The target was a thiamine-binding protein domain-containing protein from Actinomycetota, possibly a single domain of a larger chain.

Target sequence: MLHVEFTVEPFVEGQPGPHVRAAVAAVEAHGITVEFGPFATEFEADETTVSRAVSDLVREAYANGATHVTVHMEKIDV

Its site combined a face of beta strands, bearing Glu5, Glu9, Glu42, Glu74 and several histidines, with loops presenting Phe11, Pro38 and Phe39. A helical minibinder of 74 residues met this surface with its second and third helices.

Starting binder: SSSPLARELLARIREVIARAKETPPDDLERALKELLIEVRENLGQFTVADTRLMMSLLRKQHRAVRRAKRAAAQ

Co-folded model of the target and the binder:
Amino acid sequence: MLHVEFTVEPFVEGQPGPHVRAAVAAVEAHGITVEFGPFATEFEADETTVSRAVSDLVREAYANGATHVTVHMEKIDV
Amino acid sequence: SSSPLARELLARIREVIARAKETPPDDLERALKELLIEVRENLGQFTVADTRLMMSLLRKQHRAVRRAKRAAAQ
């Protein structure tokens, strides 16, 4: 099980822009619930699901106007 | 060329981080959220590089807070 945080630039105050919405939709298509935290957008899933979801979110973010994507992943179970 | 406000906020962020080990997790998280708000409210005064640096420092320290809270709950 991984905890994932991601950010998609450019930053847009208020409503998420099309790049952020596309990234979130790409993750949600894998059956993952995404949470908007104050510091980053977050989700949790197993390693195989995360690998597939991250691949799609990167592609969809840049296809929809992203200029920078950061992804941080850490294992939360032993 | 960093703005005076960006330099001030960076110094405050680094001070909070330097004191993190002696700060209770809930107090530290509150301090980080307050700094985040100041960064977001003043984005128009910052370069992209300064914004990215400040956000990176805040996120890294918040991950440490999350880990500490998770460990305390076990």

Every structure here was computed rather than measured, so each effect on binding is a prediction.

The first candidate put glutamate in place of the binder's Lys33 and glutamine in place of His62, both of which had rested against target Phe39. As I read it, the pair was a predicted loss for binding. Both new residues still reached that ring, but binder Arg59 lost its hydrogen bond to the Phe39 backbone. Adding negative charge against an acidic target may have hurt.

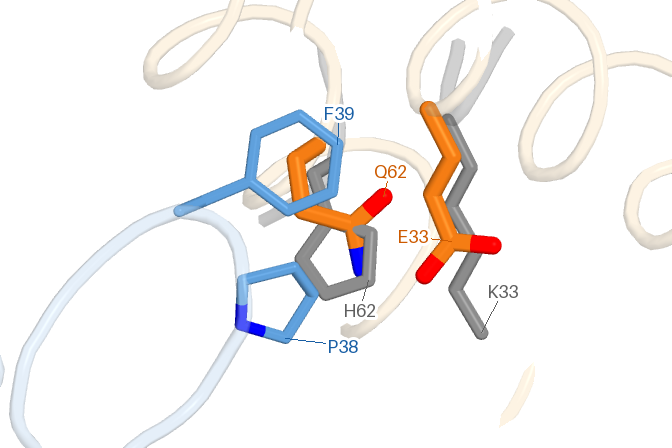
Glutamate at 33 and glutamine at 62 near target Pro38 and Phe39, with old side chains gray, new ones orange and target residues blue. The close-ups each come from a single predicted structure, whose polar contacts are dashed; the text goes by what most predictions agree on, which may be fewer bonds.

Next came leucine in place of Arg66, which had lain against target His3 and formed salt bridges with Glu5 and Glu74. This made for a worse binder in the model. Leucine only grazed Glu5, and being short and uncharged, it presumably could not stand in for arginine among the carboxylates.

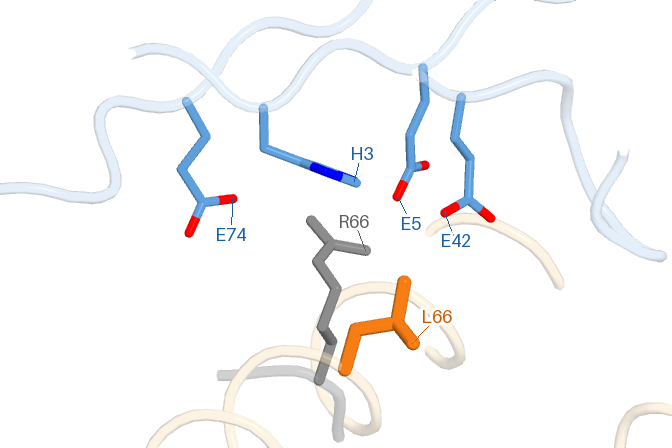
Leucine in place of Arg66, with target His3, Glu5, Glu42 and Glu74.

Proline in place of Lys21, a loop residue without steady target contact, came with arginine in place of Lys33, beside target Phe39. The computed effect on binding was neutral, and neither was kept. Arg33 reached target Pro38 as well, to no evident benefit, while Pro21 stayed clear.

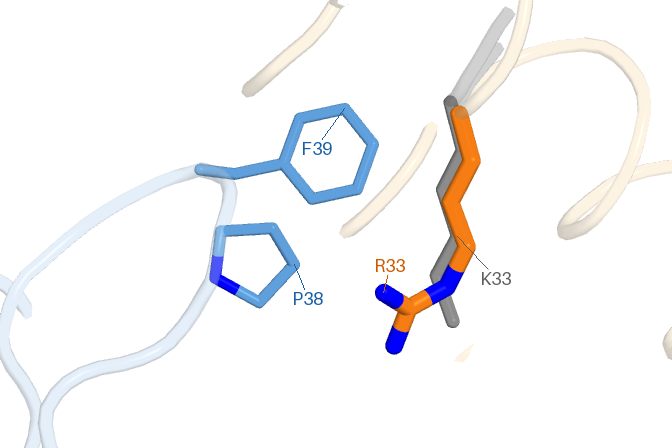
Arginine in place of Lys33, with target Pro38 and Phe39.

Glutamate in place of Arg63 altered a third-helix residue that had touched target His72 and paired with Glu5. The bottom line was poorer predicted binding. Glu63 kept the His72 contact but brought its negative charge close to Glu5, probably turning attraction into repulsion.

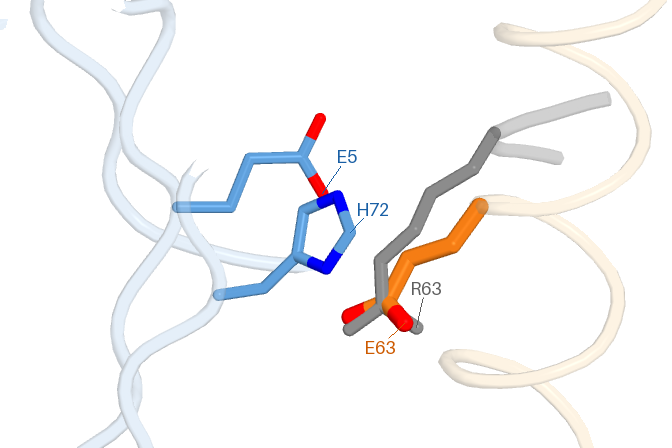
Glutamate in place of Arg63, with target Glu5 and His72.

Another candidate had tyrosine in place of Arg14, away from the interface on the first helix, and arginine in place of His62, against target Phe39. Its expected binding was on par with the starting design, which stayed. Arg62 formed salt bridges with target Glu5 and Glu42, while binder Leu58 lost touch with Phe39. Whether Tyr14 offset some benefit was unclear.

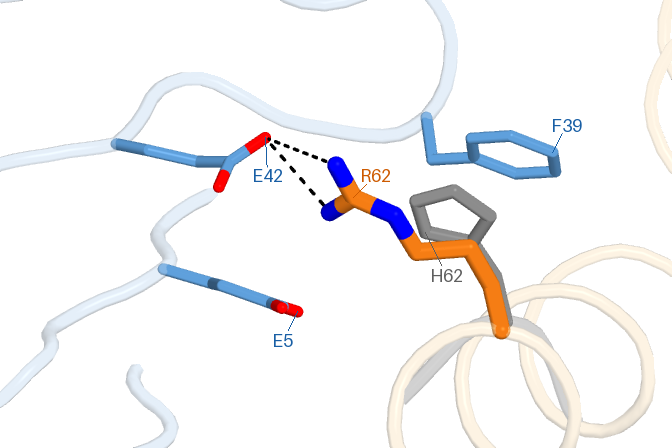
Arginine in place of His62, with target Glu5, Phe39 and Glu42.

Glutamine in place of Arg7 and glutamate in place of Ala49 changed residues with no lasting target contact. To my eye, this was a non-event for predicted binding, and both were dropped. The new side chains also stayed off the target, which probably explained the indifference.

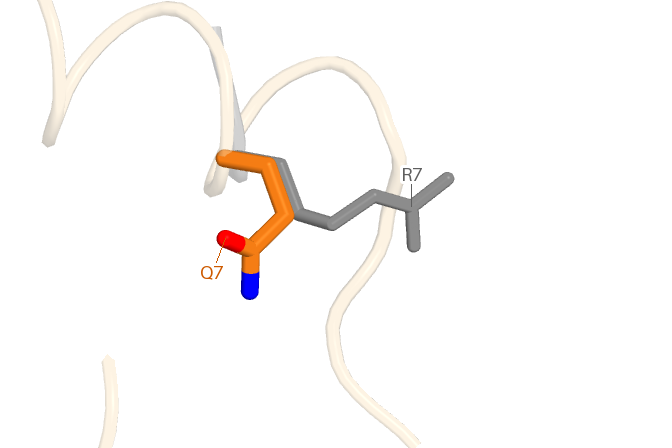
Glutamine in place of Arg7, with no target residue near enough to draw.

Arginine in place of Lys33 returned, now with alanine in place of Leu36. On the second helix, both old residues had touched target Phe39, and Leu36 also Pro38. The pair made for a better predicted binder and became the best design so far. Both new residues met Pro38 and Phe39, binder Ile37 and Arg40 gained contact with Pro38, and binder Leu43 with target Phe11. Perhaps the small alanine let the helix settle closer, although it was never tested alone.

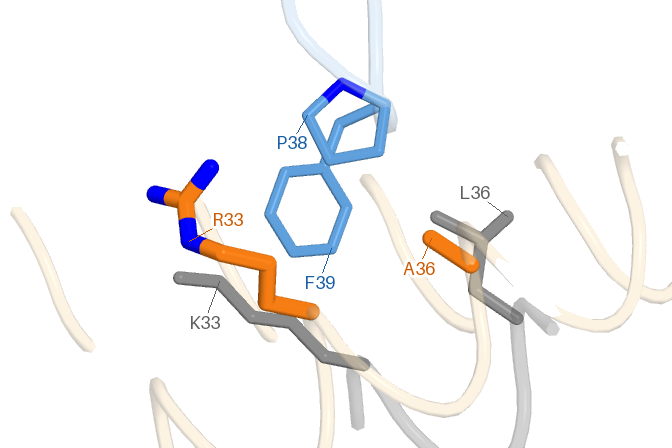
Alanine at 36 and arginine at 33, with target Pro38 and Phe39.

On that background came phenylalanine in place of Arg40, which had hydrogen-bonded to the target's Pro38 backbone, and isoleucine in place of Leu43, which had lain along target Phe11, Val12 and Glu13. The call on predicted binding was unfavorable. Phe40 merely brushed Glu13, and Ile43 lost both Val12 and a backbone hydrogen bond to Glu13. Either loosened hold on the loops could have been responsible.

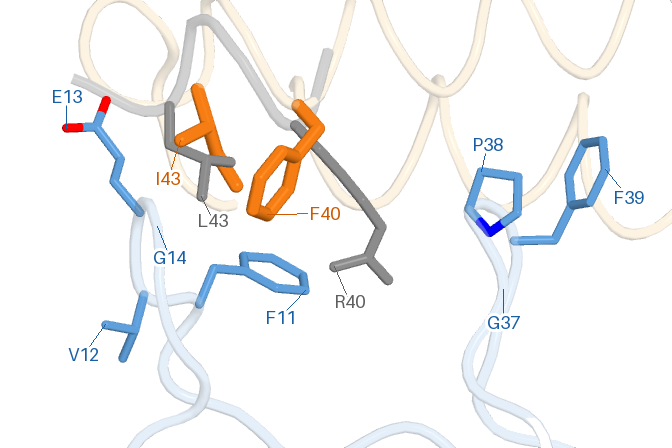
Phenylalanine at 40 and isoleucine at 43, with target Phe11 through Gly14 and Gly37 through Phe39.

Phenylalanine in place of Arg67 and methionine in place of Arg70 replaced residues that had both paired with target Glu74, with Arg70 also touching Ile76. Modelled binding was essentially unaffected, and neither was retained. Phe67 made no steady contact and Met70 only skimmed the target, suggesting that these peripheral salt bridges contributed little.

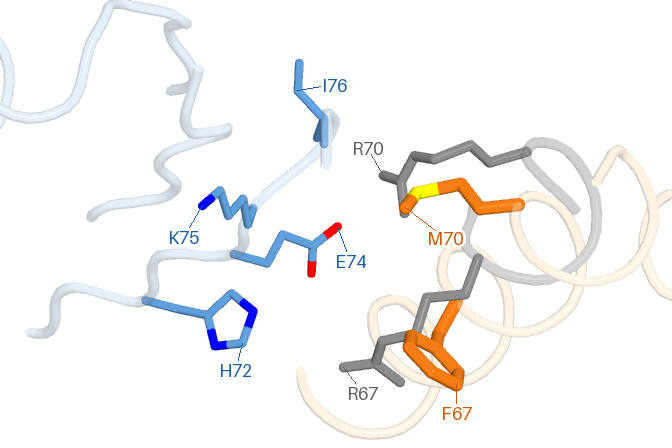
Methionine at 70 and phenylalanine at 67, with target His72, Glu74, Lys75 and Ile76.

Alanine in place of Arg70 then changed that neighbor of target Glu74 and Ile76 by itself. This variant was expected to bind about as well as the best design so far, which stood. Ala70 had no steady contact, again implying a dispensable position; exposed salt bridges often gain little because water competes for the charges.

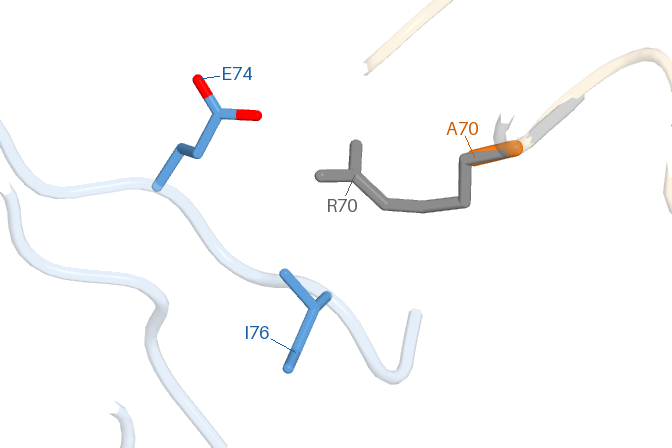
Alanine in place of Arg70, with target Glu74 and Ile76.

Arginine in place of His62, the residue against target Phe39, was now tried alone. I read it as a predicted gain for binding, and it was carried forward. Arg62 kept the ring contact and added salt bridges to target Glu5 and Glu42, its long stem and charged tip apparently suiting this boundary between aromatic and acidic surface. The earlier neutral result had involved a different background and an accompanying replacement, and either might explain the difference.

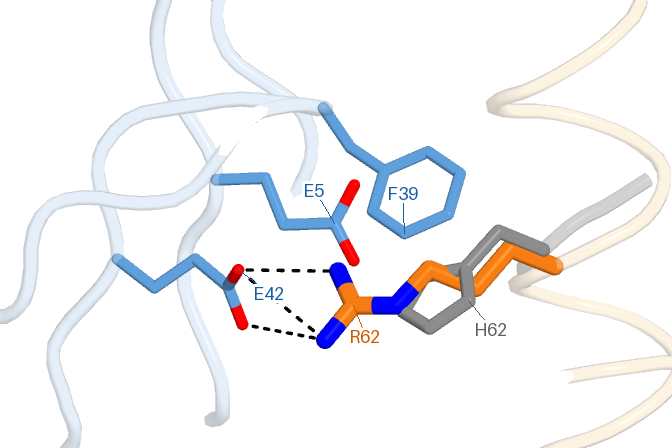
Arginine in place of His62, with target Glu5, Phe39 and Glu42.

Phenylalanine in place of Arg62 followed, at the position that now touched target Phe39, Glu5 and Glu42. It made for a far worse binder in the model. Phe62 still met Phe39 but could form no salt bridges, and binder Ile37 slipped off target Pro38. Ring contact alone seemed insufficient, and a rigid, bulky side chain may have fitted poorly.

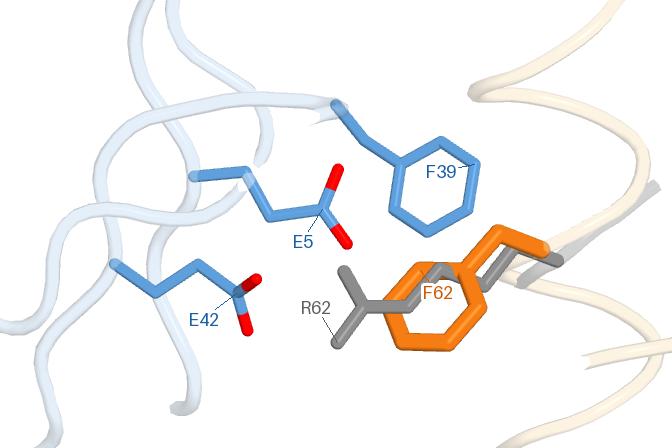
Phenylalanine in place of Arg62, with target Glu5, Phe39 and Glu42.

Lysine in place of Arg33, beside target Pro38 and Phe39, was combined with alanine in place of Arg62, the partner of target Glu5 and Glu42. The predicted effect was unfavorable. Lys33 preserved its position's contacts, whereas Ala62 retained only Phe39. The missing salt bridges were the likelier cause, though the replacements were not separated.

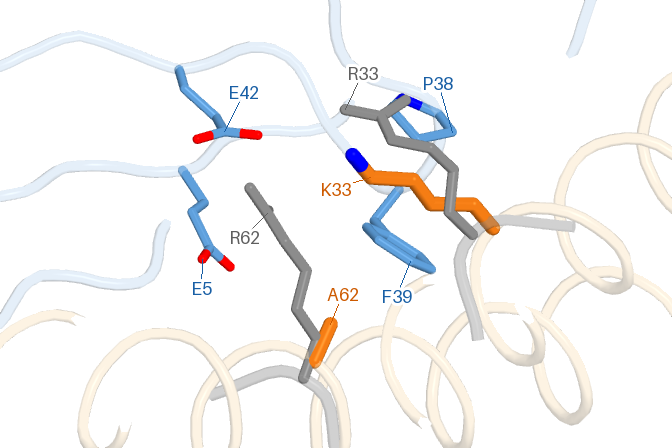
Lysine at 33 and alanine at 62, with target Glu5, Pro38, Phe39 and Glu42.

Proline in place of Val48, which had grazed target Glu9 and Phe11, came with glutamate in place of Gln61, which had no steady contact. The bottom line was improved predicted binding, and both entered the best design so far. Pro48 only brushed Glu9 and Glu61 stayed off the target, so their contacts did not explain the gain. Proline near the start of the third helix, or glutamate among its arginines, might have steadied the binder itself.

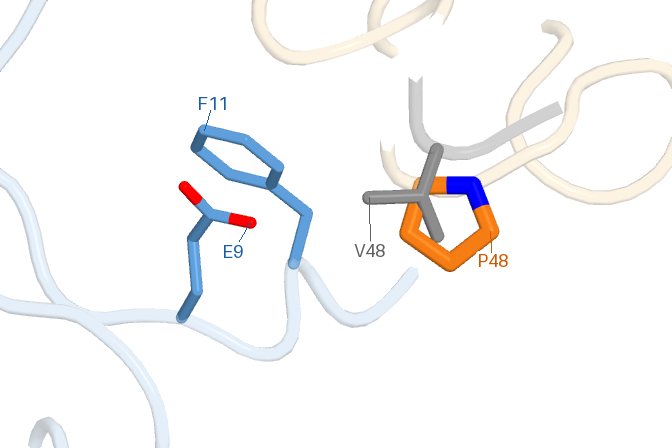
Proline in place of Val48, with target Glu9 and Phe11.

Serine in place of Arg52 was paired with tyrosine in place of Arg62. Arg52 had formed a salt bridge with target Glu9 and a hydrogen bond with His68, while Arg62 had engaged target Phe39 and Glu42. The variant was expected to bind far more weakly than the best design so far. Ser52 lost steady contact, Tyr62 met only Pro38 and Phe39, and the pose shifted, loosening the second helix's hold on those residues. Removing both charged anchors plausibly let the binder slide.

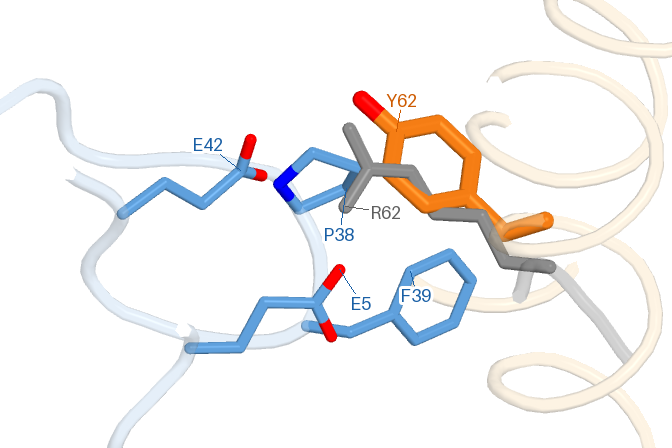
Tyrosine in place of Arg62, with target Glu5, Pro38, Phe39 and Glu42.

Lysine in place of Leu58, which had rested on target Phe39, accompanied leucine in place of Arg63, the contact for target Glu5 and His72. I took this as a large predicted loss for binding. The model could not place the binder reliably, so no new contacts could be read. A charge in a hydrophobic spot and a nonpolar group facing a carboxylate were both plausible causes.

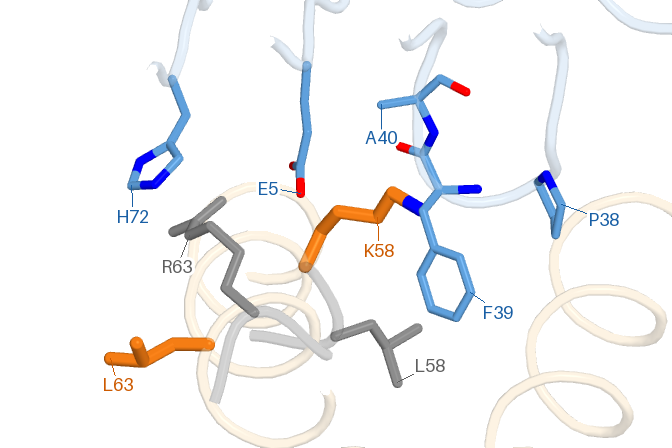
Leucine at 63 and lysine at 58, laid onto the earlier design's pose, with target Glu5, Pro38, Phe39, Ala40 and His72.

Phenylalanine in place of Met55, another neighbor of target Phe39, came with glycine in place of Arg63, the partner of target Glu5. Together they made for a worse predicted binder. Phe55 met target Phe11 instead, and Gly63 had no steady contact. Glycine gave up the salt bridge and tends to weaken helices, but its share of the loss was uncertain.

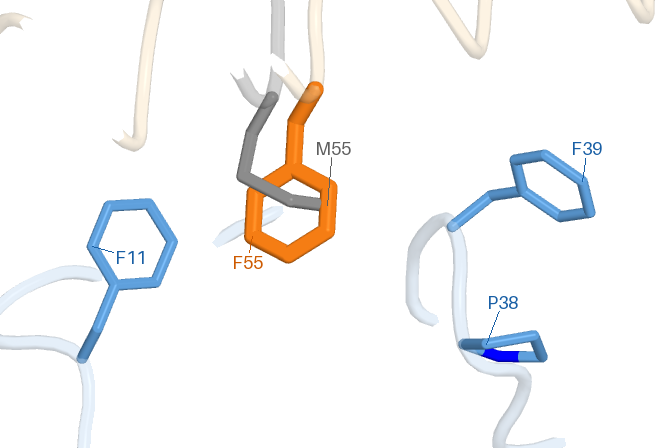
Phenylalanine in place of Met55, with target Phe11, Pro38 and Phe39.

Tryptophan in place of Leu43, along the target's Phe11 to Glu13 loop, was joined by valine in place of Arg59, which had spanned target Thr7 and Phe39. The computed effect on binding was strongly unfavorable. Trp43 lost Val12 and the backbone hydrogen bond to Glu13, Val59 no longer reached Thr7, and binder Arg52 left target His68. Too much bulk at one position, too little reach at the other, or both may have unseated the interface.

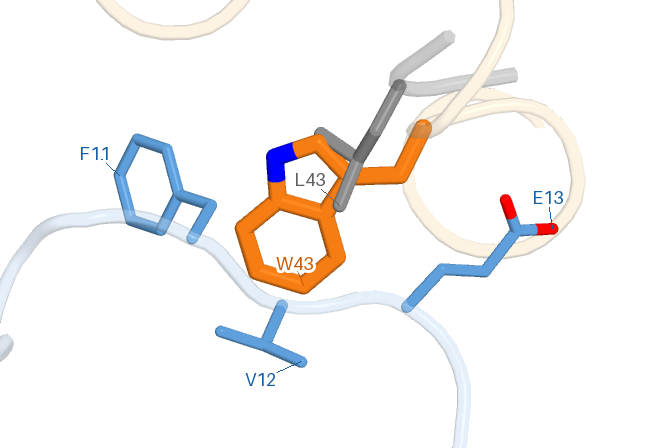
Tryptophan in place of Leu43, with target Phe11, Val12 and Glu13.

Isoleucine in place of Arg40 changed a residue that had touched target Phe11 and Pro38 and hydrogen-bonded to the Pro38 backbone. The upshot was poorer predicted binding. Ile40 kept only nonpolar contact with Pro38. Like phenylalanine earlier, it had no side-chain hydrogen-bond donor, which suggested that arginine's polar tip mattered here.

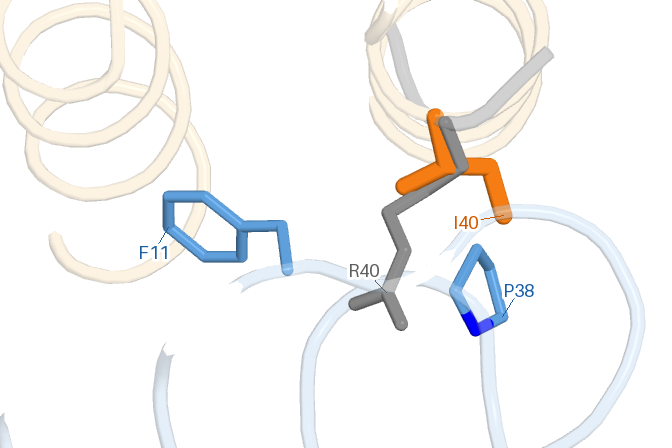
Isoleucine in place of Arg40, with target Phe11 and Pro38.

The best design overall carried Arg33, Ala36, Pro48, Glu61 and Arg62. It was predicted to bind far better than the start, with a confidently modelled interface.

Final binder: SSSPLARELLARIREVIARAKETPPDDLERALRELAIEVRENLGQFTPADTRLMMSLLRKERRAVRRAKRAAAQ

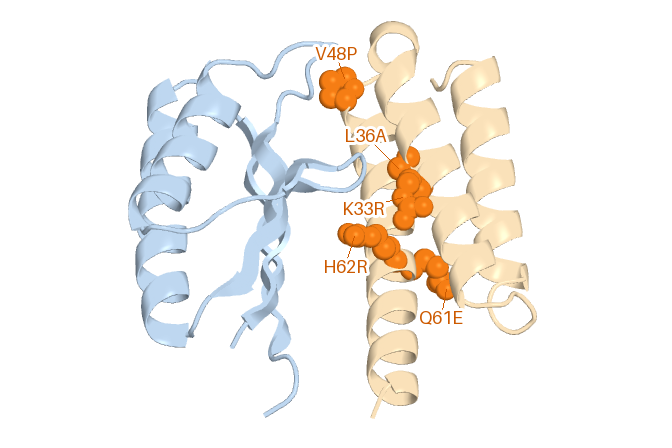
The whole final complex, with the target pale blue, the binder pale orange and side chains that differ from the start as orange spheres.

The predictions favored a binder that surrounded the target's Pro38 and Phe39 with nonpolar surface and reached into its acidic strands with arginines. Binder Leu32, Ala36, Ile37, Met55 and Leu58 supplied that surface, with a small residue at 36 favored alongside Arg33. Binder Arg40 and Leu43 held the target loops through close fit and hydrogen bonds to the backbone.

Along the binder's third helix, single replacements supported long, positive side chains at 62, 63 and 66, facing target Glu5 and Glu42. Arg52, by target Glu9 and His68, and Arg59, by target Thr7, also looked worth keeping, though they were changed only in pairs. Positions 67 and 70 were tolerant. The predictions argued against negative charge beside target Glu5, aromatic rings at binder position 62, and nonpolar substitutes for the arginines at 40 and 66.